The target is a bacterial type II toxin-antitoxin system mRNA interferase toxin of the RelE/StbE family.

Target sequence: MRTIERSSTFKRDYKHTKANPQHRSDLDALVMKILAALVADQTLPASNRDHALSGQWTGNRECHIKPDLLLVYRKLDHNILRLVRLGSHSELFS

Starting nanobody (VHH), numbered sequentially along the chain: QVQLQESGGGLVQAGGSLRLSCAASGRISINYTIGWFRQAPGKEREFVAAISLRDDSTKYVDSVKGRFTISRDNSKNTVYLEMNSLKPEDTAVYYCGAELSGLSDEVYPSQVLYWGQGTQVTVSS

Computed backbone of the complex, before any changes:
Amino acid sequence: MRTIERSSTFKRDYKHTKANPQHRSDLDALVMKILAALVADQTLPASNRDHALSGQWTGNRECHIKPDLLLVYRKLDHNILRLVRLGSHSELFS
Amino acid sequence: QVQLQESGGGLVQAGGSLRLSCAASGRISINYTIGWFRQAPGKEREFVAAISLRDDSTKYVDSVKGRFTISRDNSKNTVYLEMNSLKPEDTAVYYCGAELSGLSDEVYPSQVLYWGQGTQVTVSS
């Protein structure tokens, strides 16, 4: 299983998302469930719409925690799951 | 998946001691932190102590520091909570929980993926 690492931006994103009333009560549980699968290199359900990113994001993947709550991550050196960003599509890609 | 089973709860006089055990089975890995939590009647479940399976680092809530010790036996996939100098305010159902290390610097009940069923600890005066 992979070790989880967080970028400094992800730490801020998580705090910001946790402050949102729409996410406050379920964020931890939803994120932990997805991370449990990712650290074990398991395929996520189709509903998470997990896919590789391109362009300036090449090397990163994106999946949907909720329809408009996205996790950007990357897998490094067979041993690391790096959490890069968390937020809505407009917050991350506008 | 991870399965957790608590044992060791009971009735004890104030000032006494108990040792709780949390037996873990299933897909356990060093990526987990195993924690003890407690819930008194009418209160929310609160963090008590945790141990990282990666490096054995520990954390405690302030109210139990110096009285409670969390430890583990690598060969048995078992986490222990040694509770000394017990007080009536320690009365609660004690749960063990498993969460992935690295999401947060703190241990919160909301980050627990797998819970045990709980064991009652009652401290009489």

All structures and binding outcomes here are computed predictions, not measurements.

The first candidate makes two edits in the binder's CDR3, L100Y and G102L. L100 rests against target residues I4, M32, L35 and A36, while the backbone of G102 hydrogen-bonds to target R6. All told, this variant is predicted to bind more weakly than the starting design. It has no reliable modelled placement on the target. Either larger side chain could crowd the interface, but the pair does not tell us which.

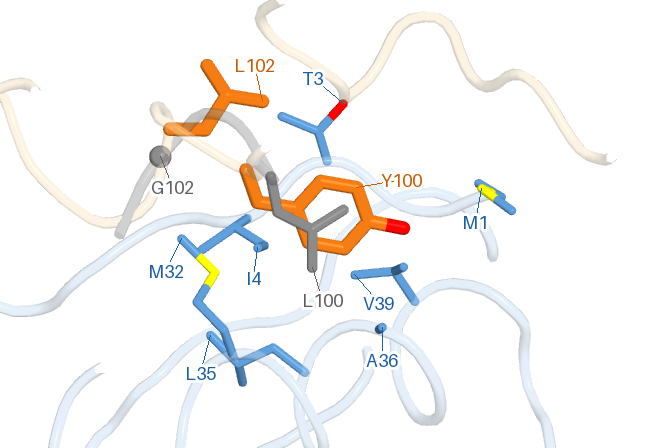
L100Y and G102L overlaid on the earlier pose, with old side chains gray, new ones orange and target residues, including I4, M32, L35 and A36, blue. Each close-up shows one of several predicted models, with close polar atoms joined by dashes; only those that persist from model to model count as bonds in the text.

Returning to the starting design, we combine S104T with D105M. Binder S104 only grazes target R6, whereas D105 forms a salt bridge with it. The predicted outcome is a greatly destabilized complex, with no dependable pose to inspect. Methionine cannot pair with arginine's positive charge, so the loss of the salt bridge is a plausible cause.

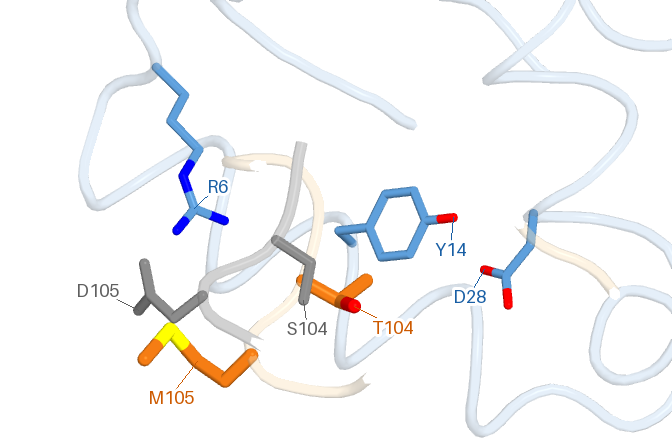
S104T and D105M beside target R6, Y14 and D28.

Next comes N31K in CDR1, where the asparagine hydrogen-bonds to the backbone of target R2. The computed binding outlook is strongly negative, and the starting design stays. The new contacts are uncertain, but a long, charged lysine probably fits poorly where a short side chain reaches the target's main chain.

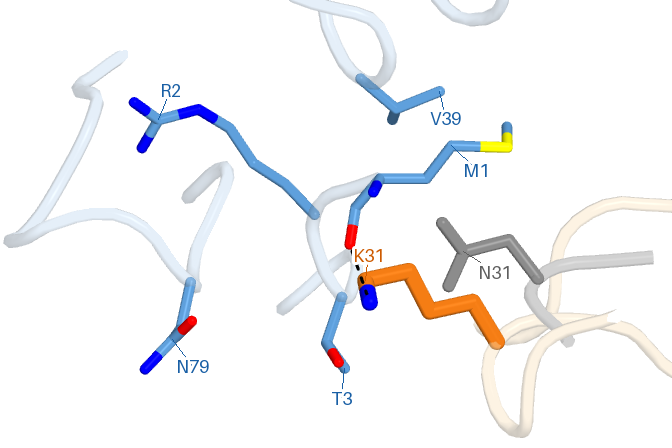
N31K near target M1, R2 and T3.

S52R changes a CDR2 serine that has no consistent contact with the target. Under this edit, predicted binding is better. The arginine finds no steady partner either, so the contacts do not explain the gain. S52R is carried forward in the best design so far.

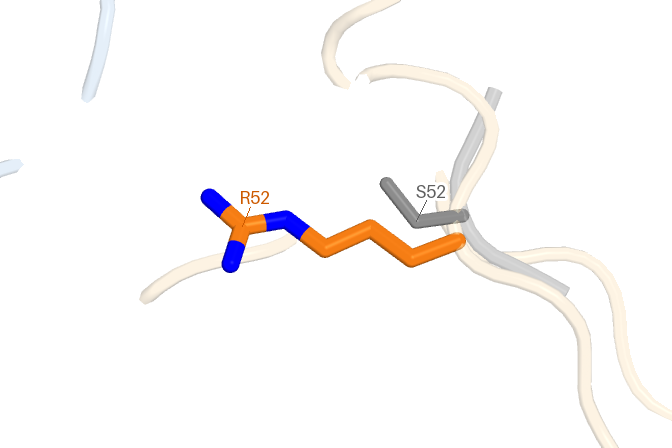
S52R, with no target residue near enough to be drawn.

Now consider L103A in CDR3. The leucine lies among target F10, Y14, V31, M32 and L35, all in helices, and its backbone hydrogen-bonds to target R6. Overall, the variant is expected to bind more weakly than the best design so far, and it is dropped. Alanine keeps only the contact with M32. Elsewhere, binder S29 loses target M1, and binder L100 loses target M32. A methyl group seems too small to fill this hydrophobic patch and steady the rest of the interface.

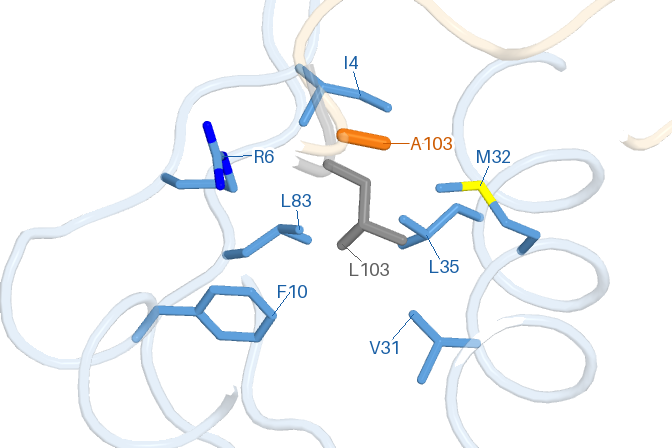
L103A among target R6, F10, V31, M32 and L35.

L113T edits another CDR3 leucine, one that leans on target M32 alone. The modelled result is a far less stable complex, and the binder's position becomes uncertain, so leucine stays. Threonine is shorter and more polar, and likely covers the methionine poorly. Notice that a residue can matter greatly even with just one partner.

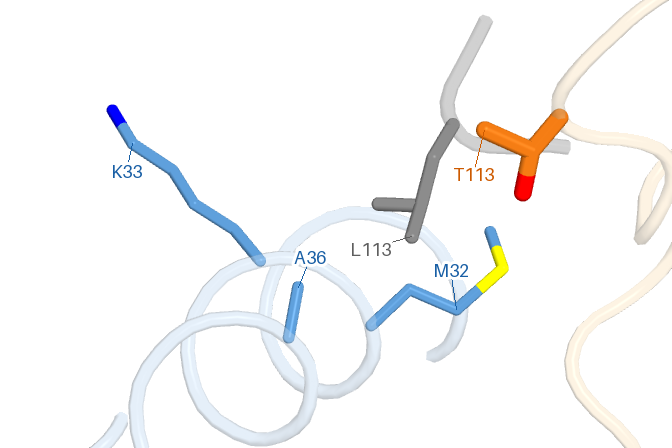
L113T beside target M32, K33 and A36.

The next candidate pairs N31S in CDR1 with E99L in CDR3. In the best design so far, N31 hydrogen-bonds to the backbones of target M1 and R2, and E99 only brushes target M32. The predicted outlook for binding is strongly positive, and both edits join S52R. S31 keeps the bond to R2, L99 still only brushes M32, and binder R54 gains a contact with target T3. Serine may fit more neatly against the backbone, and leucine removes a charge near a nonpolar surface, but neither edit can be credited alone.

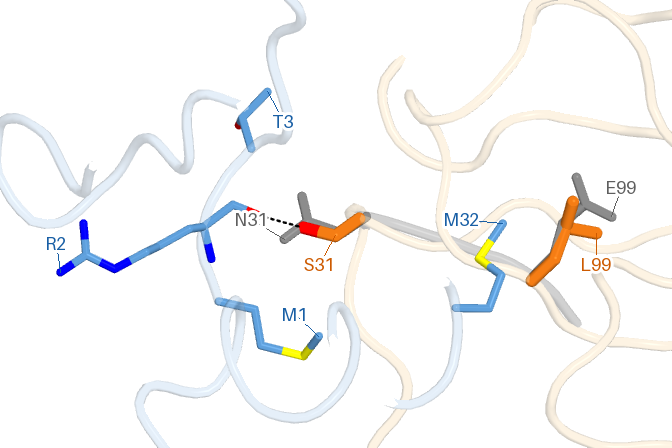
N31S and E99L with target M1, R2, T3 and M32.

We then try I30S with S104T. I30, in CDR1, has no lasting target contact, and S104, in CDR3, just reaches target R6. With these edits, modelled binding is better, and both enter the best design so far. S30 makes no steady contact, while T104 now sits against target Y14. Threonine's extra methyl group may suit the aromatic ring, although I30S could also contribute. The result also points to D105M as the likelier problem in the earlier pairing with S104T.

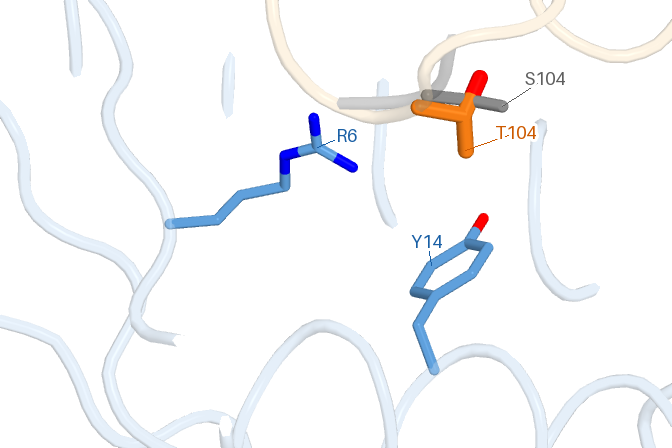
S104T beside target R6 and Y14.

Take S31R together with S101N. Binder S31 holds the hydrogen bond to the backbone of target R2, and S101, in CDR3, lightly touches target I4. On balance, this variant is predicted to bind far more weakly, and it is set aside. No trustworthy pose emerges. Arginine echoes the earlier lysine, suggesting that position 31 tolerates long, positive side chains poorly, but S101N may share the blame.

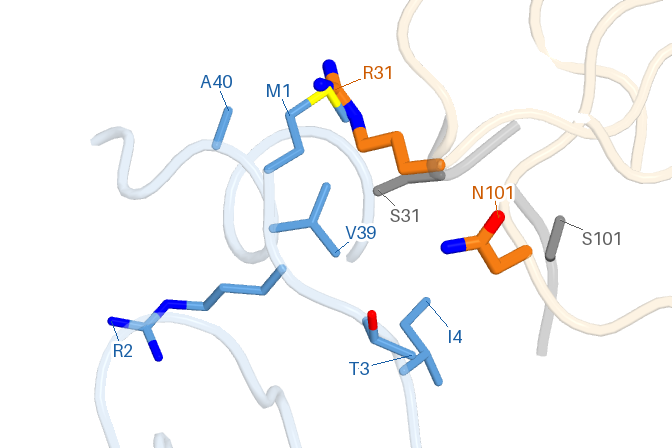
S31R and S101N overlaid on the earlier pose, near target M1, R2, T3 and I4.

Another candidate combines S101N with D105E, changing the serine that skims target I4 and the aspartate that pairs with target R6. The computed effect is a large destabilization of the complex, so neither is kept. N101 still skims I4 and E105 retains the salt bridge, but binder S31 loses its bond to the backbone of target R2. The local contacts do not explain so large a drop. Perhaps one of the longer side chains shifts the binder enough to disturb CDR1.

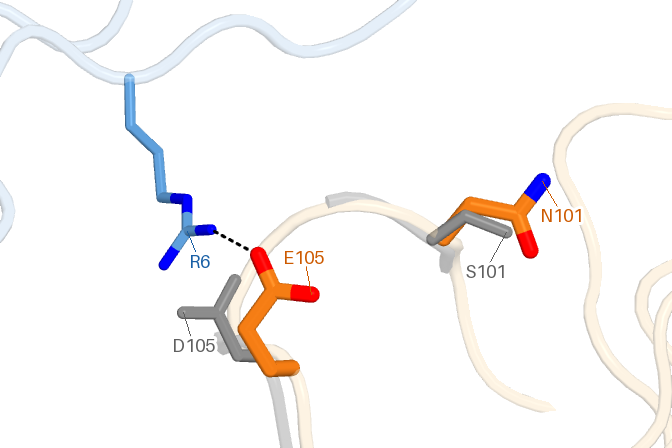
D105E and S101N, shown with target R6.

L100I and G102E come next. In the best design so far, L100 nestles against target I4, M32, L35, A36 and V39, and G102 makes its backbone bond to target R6. The binding forecast is sharply negative, and both edits are discarded. The prediction settles on no clear pose. Isoleucine branches closer to the backbone than leucine and may fit differently, while glutamate adds bulk where the loop may need glycine's small size and flexibility.

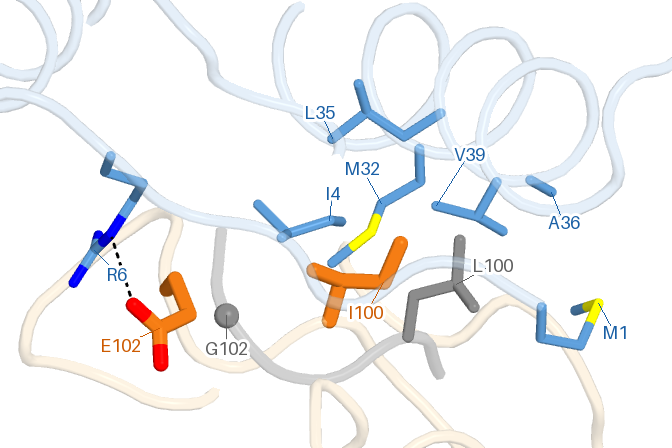
L100I and G102E among target I4, R6, M32, L35, A36 and V39.

L113D replaces the binder leucine that covers target M32. Under L113D, predicted binding is much worse, and the edit is not adopted. There is no reliable structure to read, but placing a carboxylate against methionine would be expected to cost hydration with little in return. Together with L113T, this suggests that the position needs a nonpolar side chain.

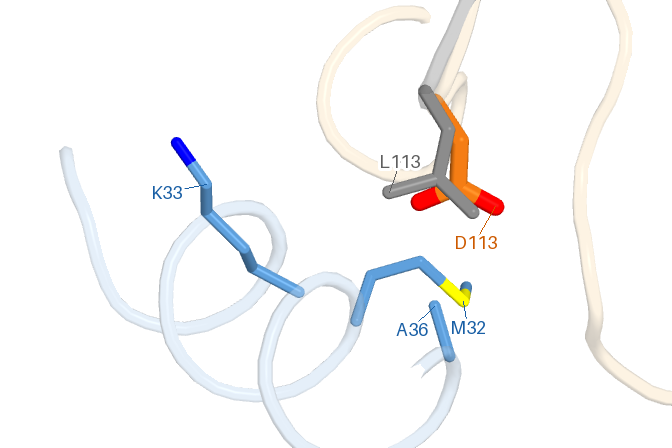
L113D overlaid on the earlier pose, beside target M32, K33 and A36.

Now pair Y32F in CDR1 with L103N in CDR3. Y32 rests on target M1, while L103 fills the patch around target F10 and bonds through its backbone to target R6. Taken together, the edits give a variant expected to bind far more weakly, and it is dropped. Its placement is unresolved. Polar asparagine is the natural suspect, given what L103A showed, though losing the tyrosine hydroxyl may matter too.

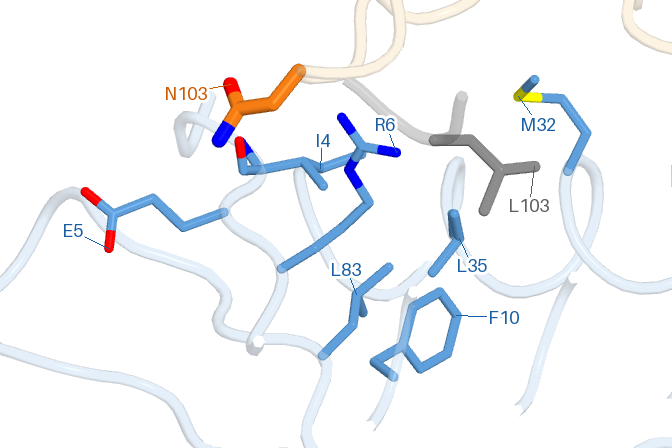
L103N overlaid on the earlier pose, near target R6, F10, M32 and L35.

L103N is also tried with R54E in CDR2. R54 lies against target T3 and hydrogen-bonds to it, and L103 occupies the same hydrophobic patch as before. The predicted consequence is a severely destabilized complex with no convincing pose, so neither edit is retained. The shared L103N could account for both this result and the previous one, which leaves the effect of reversing the charge at position 54 unknown.

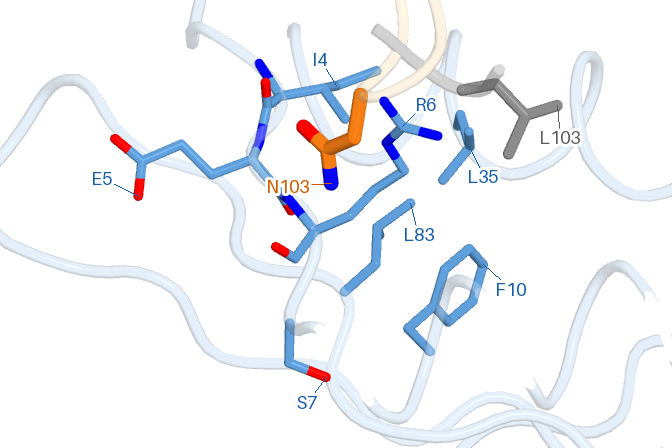
L103N overlaid on the earlier pose, with target I4, R6, F10 and L35.

Consider Y32R with S101L. Binder Y32 contacts target M1, and S101 makes only glancing contact with target I4. The modelled prospects for binding are very poor compared with the best design so far, which stands. The new contacts cannot be assigned with confidence. Arginine may be a poor substitute for a ring against methionine, or leucine may overfill the space at position 101.

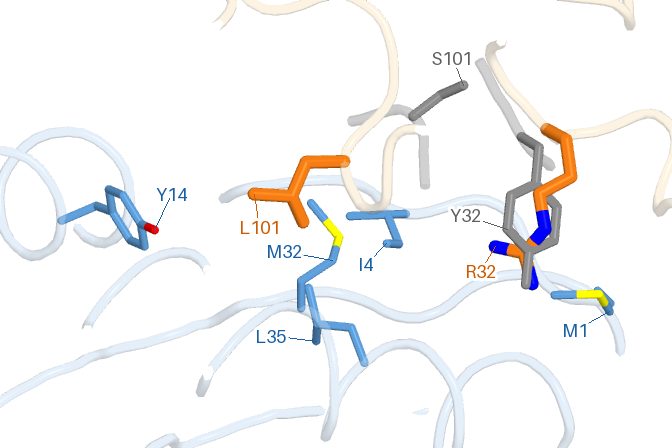
S101L and Y32R overlaid on the earlier pose, near target M1, I4, Y14 and M32.

G102A and T104Q alter the CDR3 glycine whose backbone bonds to target R6 and the threonine that touches target Y14. With this pair, computed binding is much worse, and no well-defined pose appears. Even a methyl group at position 102 might distort the loop, or flexible glutamine might lose threonine's compact fit against the ring. The two effects cannot be separated here.

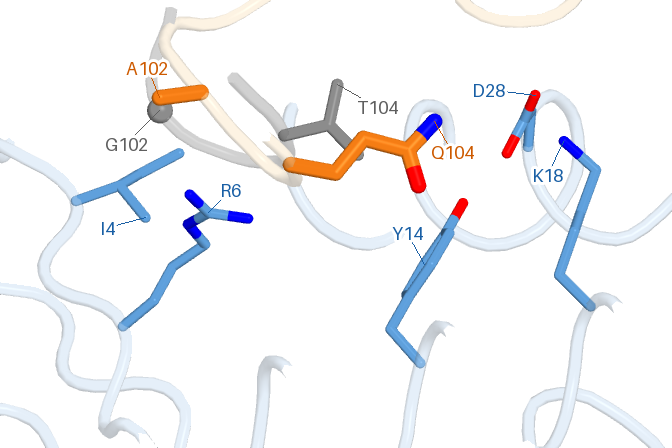
T104Q and G102A with target I4, R6, Y14 and K18.

The best design overall is therefore the one carrying I30S, N31S, S52R, E99L and S104T. It is predicted to bind far better than the starting design, and its interface is modelled with confidence.

Final sequence: QVQLQESGGGLVQAGGSLRLSCAASGRISSSYTIGWFRQAPGKEREFVAAIRLRDDSTKYVDSVKGRFTISRDNSKNTVYLEMNSLKPEDTAVYYCGALLSGLTDEVYPSQVLYWGQGTQVTVSS

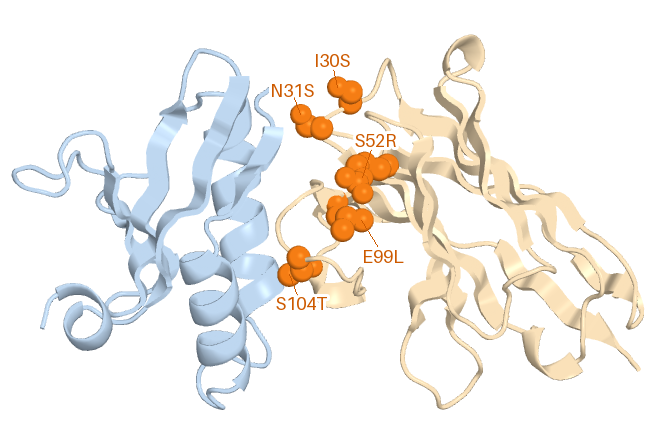
The whole final complex, with the target pale blue, the binder pale orange and side chains that differ from the start as orange spheres.

What does this target want from a binder? Above all, the predictions favor nonpolar CDR3 side chains over its helices. Binder L99, L100, L103, Q111 and L113 all touch target M32 in the final model, with L100 extending to A36 and V39, and L103 to F10 and Y14. Single edits support leucine most directly at positions 103 and 113. Around this core, binder T104 rests on target Y14, and binder S110 hydrogen-bonds to target D28 and the backbone of A29.

Along the target's N-terminal loop and strand, the predictions favor closely fitted polar contacts. Target R6 takes a backbone hydrogen bond from binder G102 and a salt bridge from D105. A short polar side chain at binder position 31 reaches the backbone of target R2, binder R54 engages target T3, and binder S29 and Y32 cover target M1. Arginine is also favored at binder position 52, for no reason visible in the contacts.

The predictions argue against small or polar replacements at binder positions 103 and 113, and against long, positive side chains at 31. More tentatively, because the evidence comes from paired edits, they discourage enlarging S101 or G102 and replacing Y32, L100 or D105, even with close chemical relatives.